# Antibody designs against a Berkelbacteria PEBP family protein

A tryptophan lies just beyond a run of acidic residues and glycines on the target, a PEBP family protein from Candidatus Berkelbacteria. An antibody Fv is modelled against this loop and its neighbours. All structures and outcomes here are computed, not measured, and real binding may differ.

Target: MKLVSSDFQNNGELPAKFTCDGEGIWPNLQWSEFPAETKSFTFYLYDPDAPSGNFIHWFLINIPKEIVEIKSDEKPTCDELSNSSGKVGWYPPCPPSGKHRYVFEIFALSVEKLNISEIKNKTDLSSYILDSAQIIGLYQRK

Starting Fv: VH: DVQLKQSGPGLVQPSQSLSITCTVSGFSISVASFHWVRQSPGKGLEWLGVIWYQDDKLYNAAFISRLTISKDNSKSQVFFKMNSLQANDTGIYYCGRASPAFIKIYWGQGTSVTVSS VL: DIQMTQTTSSLSASLGDRVTISCRASQDIIDNLNWYQQKPDGTVKLLIYYANNLDSGVPSRFSGSGSGTDYSLTISNLEQEDIATYFCQQDKGNVLTFGGGTKLEIK

In silico complex, binder last:
Amino acid sequence: MKLVSSDFQNNGELPAKFTCDGEGIWPNLQWSEFPAETKSFTFYLYDPDAPSGNFIHWFLINIPKEIVEIKSDEKPTCDELSNSSGKVGWYPPCPPSGKHRYVFEIFALSVEKLNISEIKNKTDLSSYILDSAQIIGLYQRK
Amino acid sequence: DVQLKQSGPGLVQPSQSLSITCTVSGFSISVASFHWVRQSPGKGLEWLGVIWYQDDKLYNAAFISRLTISKDNSKSQVFFKMNSLQANDTGIYYCGRASPAFIKIYWGQGTSVTVSS
Amino acid sequence: DIQMTQTTSSLSASLGDRVTISCRASQDIIDNLNWYQQKPDGTVKLLIYYANNLDSGVPSRFSGSGSGTDYSLTISNLEQEDIATYFCQQDKGNVLTFGGGTKLEIK
């Protein structure tokens, strides 16, 4: 399985456009080379360098198997879960200090639907994961 | 880059409805959230409500019975409608764009509304 | 709802002065505080977001500080163009609230 972006390279700089210092929208992401038996995808964005530990910025479940990209001008069909601020949906990268890693992950799942009430973090997915991929963007506020 | 252009009437009769359209250019509204804020004469800014990029809405409790916020992604337009206007609804009404869940609000030019008999 | 209080409703200062505008929240807002400038023509501009971050294109003479319930906007080296009303706003919750504003005039 592969995950790529037209906006940044793995371990490259995340453009300010996708952060609190810019427009704060999500980047373009595309995935491929996943198992044929895949029935849905889960997307997960987190910051392992946050003061509180693993800060969840975006958590999407129940992405249909036909959808293989996230466009920066359109949210994919999915269910959105809470980010670590306690709000549902996207929270842009906004590191309080230092250079942080922003880890974009895609999971190919063996099930078509997850129950929203049963999923609180990515560890709840472990029995359904067929394959995964990640891309890392780096960002430091100036 | 991103521009918010507001339209709507300047003068409204008591008990009539106010409709304001916020037209957005340079940005897709399907991935943004929009707040409505007003300022009455001699008052600070008063938050009226929000439509999030998921189409969920939240209204200020004082306005929920007479306020409707909606949008049309294909037209890049956000709509504000408030019913049963009274004299104390006179003020300047603003639309504001925020990032999806982030509250850096960038404001339209405002719509001056006068409610007079 | 979280109430925001700006106890100073108007303030006069001289060109070149350092001015500080205070804002208090009714509860801890964990740096979820923004500052806005409203010019006399009604134009509203974001100055500071997340308590102390300068928005792009805002002059460096503006700065934000504070934590918990007490926050401040500072303007160093006051200029004529800084004649405006300044508002704080919290975004800790989904319901936004604003301070009453502080009108800044130059002597």

Antibody residues are marked HC (heavy chain) or LC (light chain), and unmarked residues, such as that tryptophan, W26, are the target's. Numbering is sequential along each chain. Each design is compared with the parent sequence, the best so far.

## Design 1

HC S to E at position 28, V to P at 31 and S to G at 99, with LC Y to W at 49, give a large predicted loss. The model cannot place this variant reliably. In the parent, HC S28 hydrogen-bonds to the D73 backbone, HC V31 rests against W26, D73 and E74, and LC Y49 bonds to D21 and R141. Glutamate may be repelled by this acidic surface.

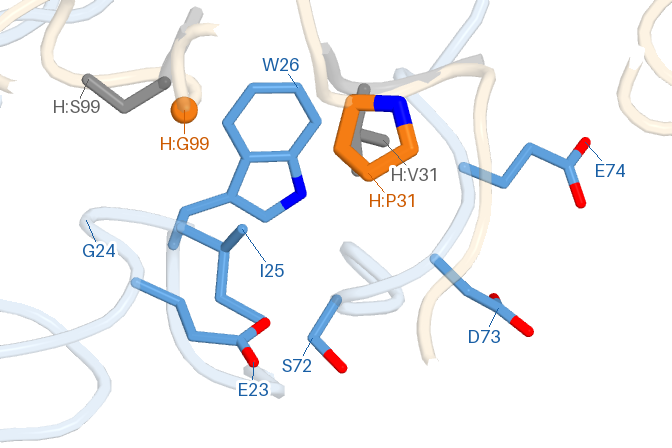
HC V to P at 31 and S to G at 99, superposed on the parent near G24 and W26, with old side chains gray, new ones orange and target residues blue. Only one of the repeated predictions is pictured each time, with dashes for its possible hydrogen bonds; a bond that most other predictions lack is treated as absent in the text.

## Design 2

HC S to G at position 30 and Y to H at 53, plus LC Y to W at 49 and N to Y at 53, are expected to reduce affinity sharply. No dependable pose emerges. The parent's HC Y53 lies against W26 and K75 and hydrogen-bonds to E80 and the W90 backbone, a span histidine may be too short to cover.

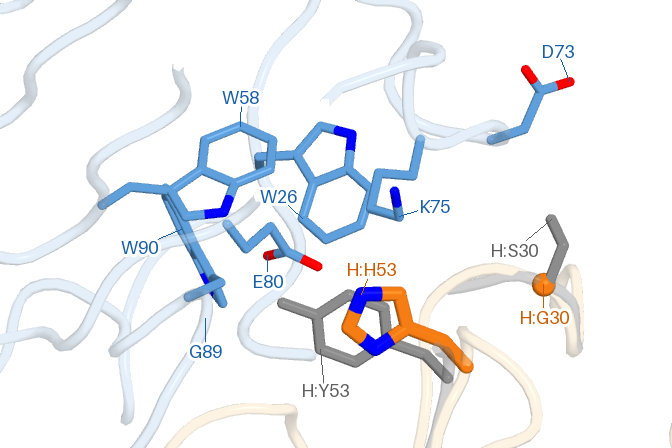
HC Y to H at 53 and S to G at 30, superposed on the parent near D73, E80 and W90.

## Design 3

With HC F to I at position 27, S to V at 28 and I to W at 103, the Fv is a much poorer predicted binder. Its placement is uncertain. The mutations remove the HC F27 ring from E23 and I25, and the HC S28 hydroxyl from beside D73. HC I103 has no stable contact to lose, though tryptophan could crowd CDR-H3.

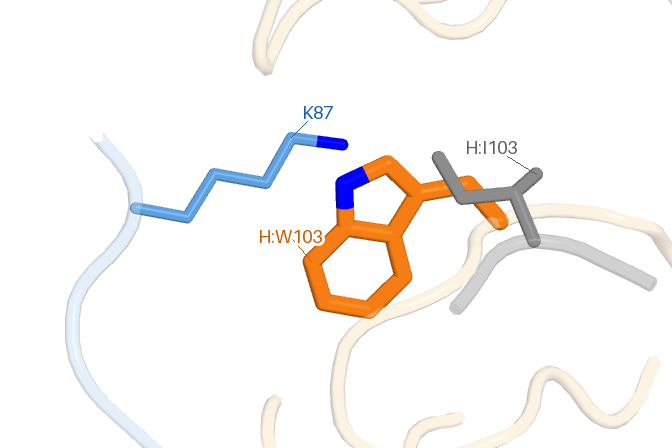
HC I to W at 103, shown with K87.

## Design 4

HC A to G at position 101 and I to T at 103, with LC N to F at 53 and G to S at 93, bring a large predicted gain. HC G101 skims W90, Y91 and P92, while HC T103 and LC S93 contribute little directly. LC F53 lies against R141, although both LC 53 and LC Y49 lose their hydrogen bonds to it. HC V31 gains contact with I25, and HC Q54 with K75.

An aromatic ring suits arginine's flat charged group, and glycine may let CDR-H3 settle better, but neither effect is isolated. This becomes the parent sequence.

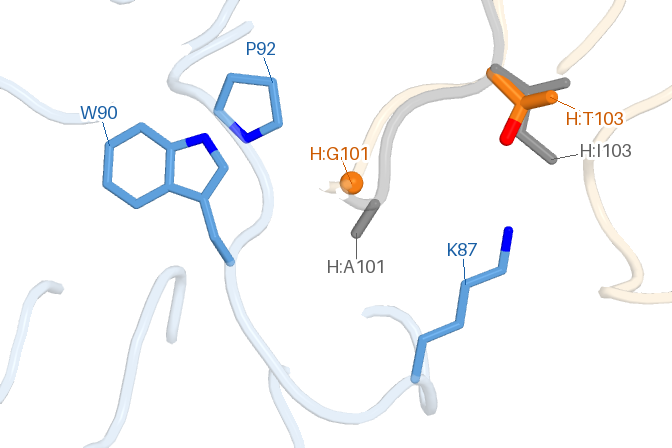
HC A to G at 101 and I to T at 103, near K87, W90 and P92.

## Design 5

A large predicted loss follows HC F to N at position 27 and Q to K at 54, with LC Y to F at 49 and Y to D at 50. HC K54 forms a salt bridge with E80 but sits near the like-charged K75. HC N27 loses I25, LC F49 loses the D21 hydrogen bond, and LC D50 trades contact with C94 for a bond to Y91. The pose shifts, and HC Y53 no longer rests against W26 or E80. The new polar contacts apparently cannot compensate.

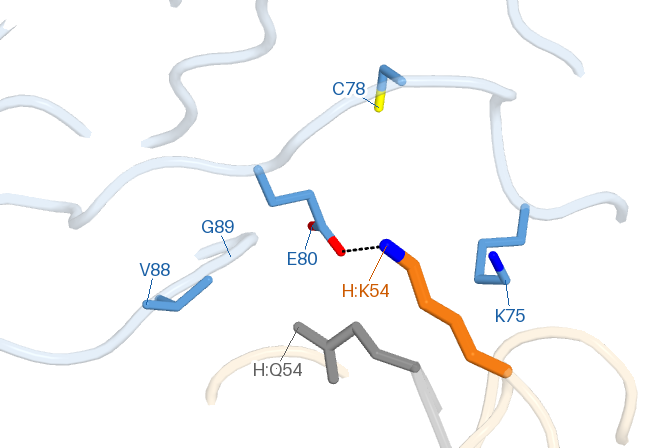
HC Q to K at 54, beside K75 and E80.

## Design 6

HC I to L at position 105, with LC D to E at 55, K to F at 92 and N to L at 94, makes a poorer predicted binder. LC L94 touches K87 as asparagine did, and the other new residues make no lasting contact. However, HC P100 loses contact with G24, I25 and W26, suggesting an indirect disturbance of CDR-H3.

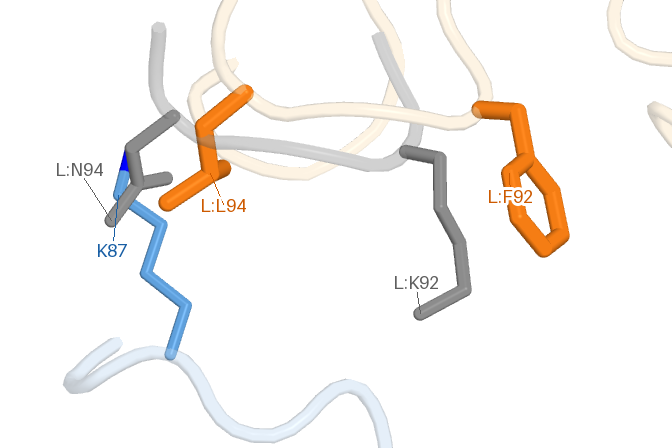
LC N to L at 94 and K to F at 92, near K87.

## Design 7

Affinity is expected to fall steeply with HC V to R at position 31, HC Y to A at 53 and LC Y to N at 49. The model finds no trustworthy arrangement. Both HC positions flank W26 in the parent, so arginine may crowd that ring while alanine leaves a gap beside it.

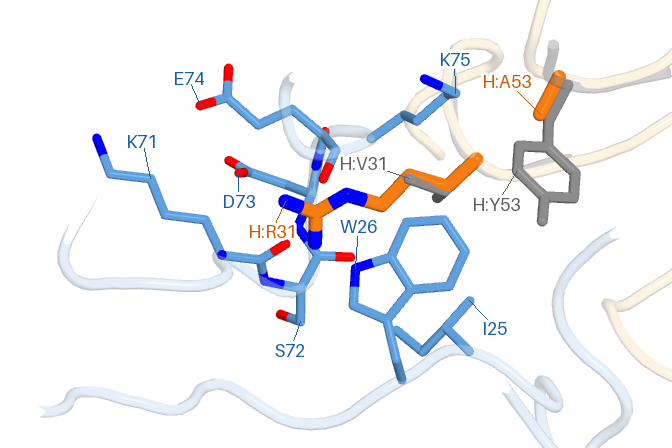
HC V to R at 31 and Y to A at 53, superposed on the parent around W26 and D73.

## Design 8

HC S to D at position 33, with LC N to I at 32, K to Y at 92 and V to S at 95, is expected to enhance affinity. None of the new residues touches the target consistently. Elsewhere, HC Y53 gains packing against W90, HC S99 exchanges contact with G24 for a bond to the E23 backbone, and LC D91 forms a salt bridge with K87 as LC N94 withdraws. Removing the neighbouring LC lysine may favor that bridge. These mutations join the parent sequence.

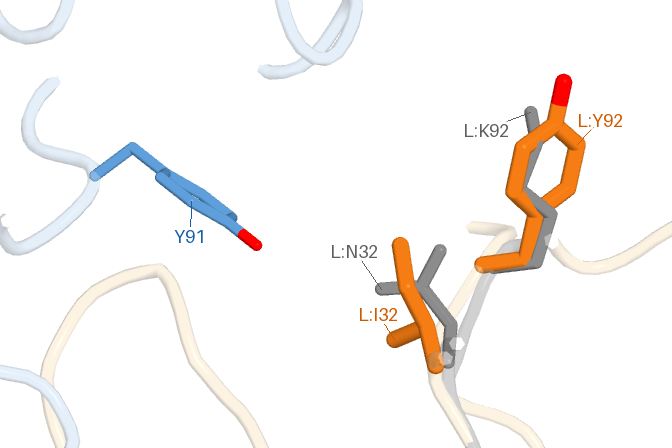
LC K to Y at 92 and N to I at 32, shown with Y91.

## Design 9

HC Q to Y at position 54, G to R at 101 and K to F at 104, plus LC F to I at 53, yield a far poorer predicted binder. Its pose is unresolved. In the parent, HC Q54 bonds to E80 and the V88 backbone, the HC G101 backbone to K87, and HC K104 to the C20 backbone. Phenylalanine cannot replace that lysine's bond, and arginine may be unwelcome beside K87.

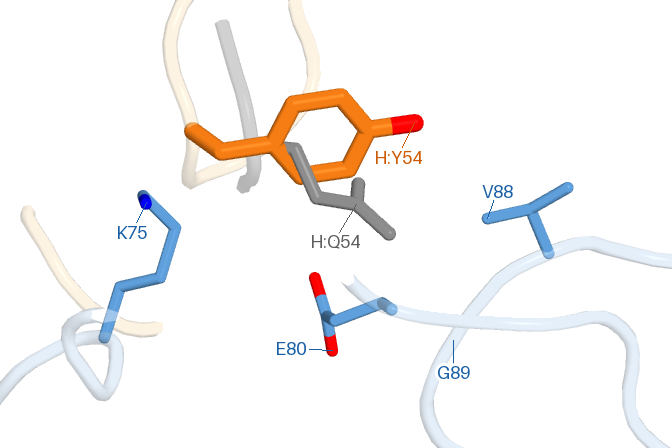
HC Q to Y at 54, superposed on the parent near K75, E80 and V88.

## Design 10

HC S to T at position 30, HC I to L at 105 and LC L to I at 96 produce a predicted gain. HC T30 keeps the hydrogen bond to the D73 backbone, and the other residues have no steady contact, so the contacts do not explain the improvement. HC L105 also appears in the losing design 6, showing how little a grouped result says about each member. All three mutations are carried forward.

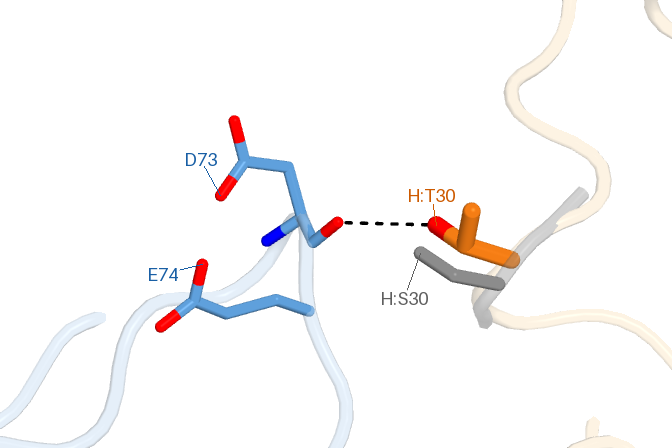
HC S to T at 30, beside D73 and E74.

## Design 11

The predicted loss is large for HC T to S at position 30 and S to R at 99, with LC I to L at 32 and N to T at 94. HC R99 bonds to the G22 and E23 backbones, and LC T94 meets K87. Meanwhile HC S30 only grazes D73, HC Y53 loses its packing against W90, and HC P100 leaves W26. Serine at HC 30 makes the D73 bond in earlier parents, so the bulky arginine may be displacing the loops.

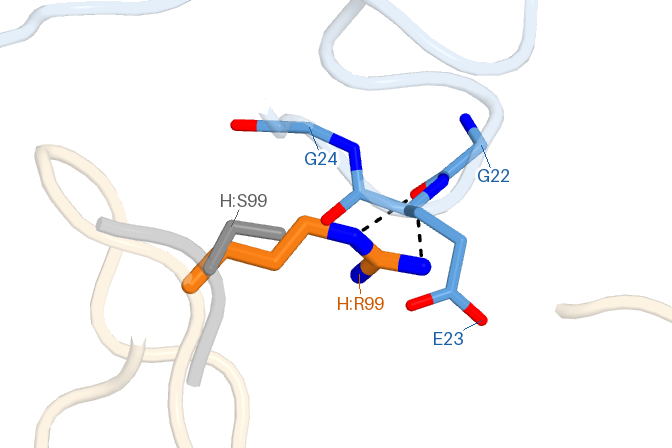
HC S to R at 99, against G22, E23 and G24.

## Design 12

HC Y to I at position 53 and S to Y at 99, with LC I to F at 32 and Y to R at 49, are expected to weaken binding greatly. No reliable complex is predicted. Isoleucine lacks the hydroxyl that HC Y53 offers E80 and W90, and tyrosine may be too large beside G24. LC R49 could pair with D21 but might be repelled by R141.

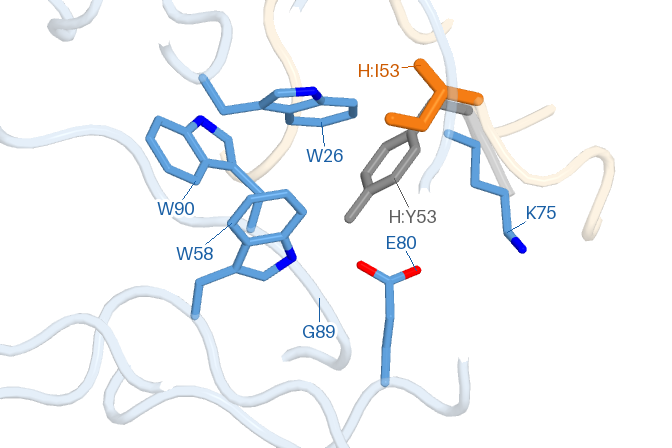
HC Y to I at 53, superposed on the parent among W26, E80 and W90.

## Design 13

HC V to Y at position 31, with LC Y to W at 49 and F to Y at 53, gives a much poorer predicted binder. The docking is too uncertain to read. HC V31 sits among I25, W26, D73 and E74, where a ring may not fit, and LC W49 lacks the hydroxyl that serves D21.

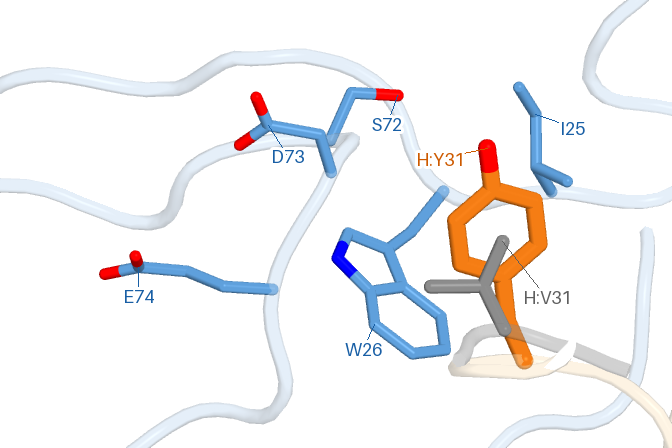
HC V to Y at 31, beside I25, W26, D73 and E74.

## Design 14

Predicted affinity drops heavily with HC S to N at position 99, P to D at 100 and F to Y at 102, plus LC D to W at 91. The model settles on no clear pose. The parent's HC P100 nestles against W26 and W90, and HC F102 against C20, Y91, P92 and C94, largely nonpolar surfaces that probably disfavor added polarity. LC W91 also forfeits the K87 salt bridge.

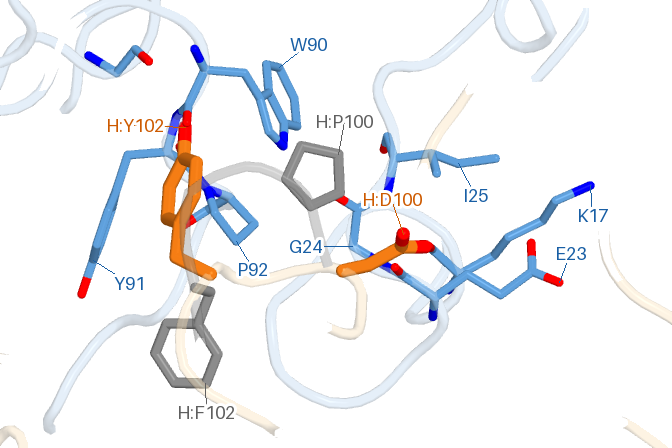
HC F to Y at 102 and P to D at 100, superposed on the parent near W90, Y91 and P92.

## Design 15

Combining HC S to N at position 28, HC K to I at 104 and LC Y to E at 50 causes a large predicted loss. The binding mode is unclear. HC S28 only brushes D73 in this parent, so likelier causes are removing the HC K104 bond to C20 and replacing the LC Y50 ring against C94 with a charge.

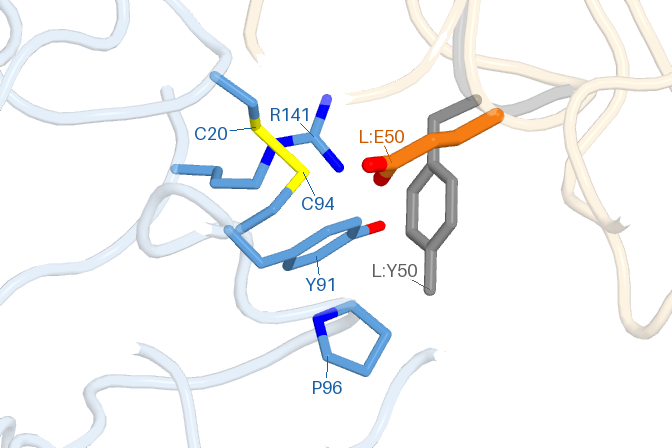
LC Y to E at 50, superposed on the parent near C20 and C94.

## Design 16

HC F to L at position 27 and V to T at 31, with LC Y to F at 49 and F to P at 53, are expected to reduce affinity substantially. No credible pose results. The mutations remove rings from beside E23 and R141, add polarity near W26 and delete the hydroxyl bonded to D21. Even modest changes may add up.

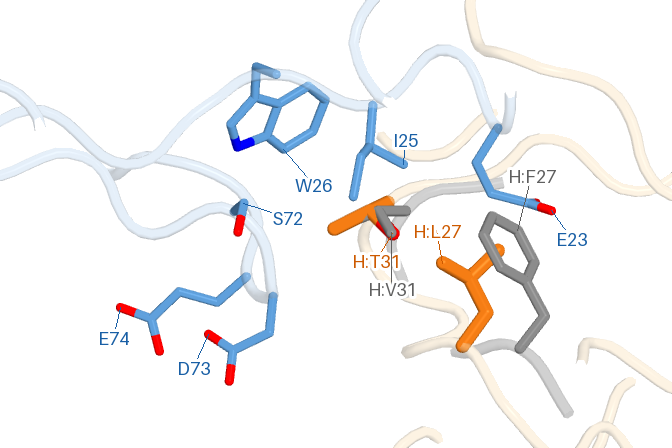
HC V to T at 31 and F to L at 27, near E23, I25 and W26.

## What the predictions favor

Design 10, which includes the mutations of designs 4 and 8, is the best overall. It has a confidently modelled interface and is a far better predicted binder than the start.

Final Fv: VH: DVQLKQSGPGLVQPSQSLSITCTVSGFSITVADFHWVRQSPGKGLEWLGVIWYQDDKLYNAAFISRLTISKDNSKSQVFFKMNSLQANDTGIYYCGRASPGFTKLYWGQGTSVTVSS VL: DIQMTQTTSSLSASLGDRVTISCRASQDIIDILNWYQQKPDGTVKLLIYYANFLDSGVPSRFSGSGSGTDYSLTISNLEQEDIATYFCQQDYSNSITFGGGTKLEIK

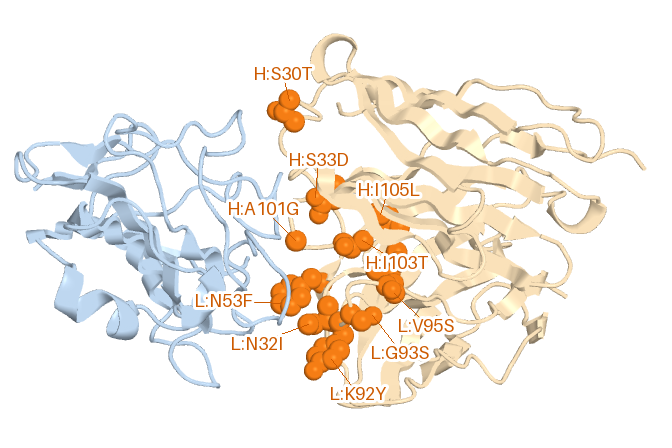
The final complex, with the target pale blue, the binder pale orange and side chains that differ from the start as orange spheres.

The predictions favor close packing around W26 and W90, supplied by a compact nonpolar HC V31, HC P100 and the ring of HC Y53, whose hydroxyl offers hydrogen bonding. Aromatic side chains also suit HC 27 against E23, HC 102 against Y91 and P92, LC 50 against C94 and LC 53 against R141.

Around these, the favored polar residues are a small hydroxyl side chain at HC 30 and HC 99 for the D73 and E23 backbones, HC Q54 for E80, HC K104 for the C20 backbone, LC Y49 for D21 and LC D91 for K87. Glycine at HC 101 bonds to K87 through its backbone.

The predictions argue against bulk at HC 31 or HC 99, replacing HC Y53 or LC Y49, and gaining polar contacts at the expense of packing against the tryptophans. No mutation is tested alone, so these preferences remain inferences. The predicted gains come from mostly peripheral changes that leave this central packing intact.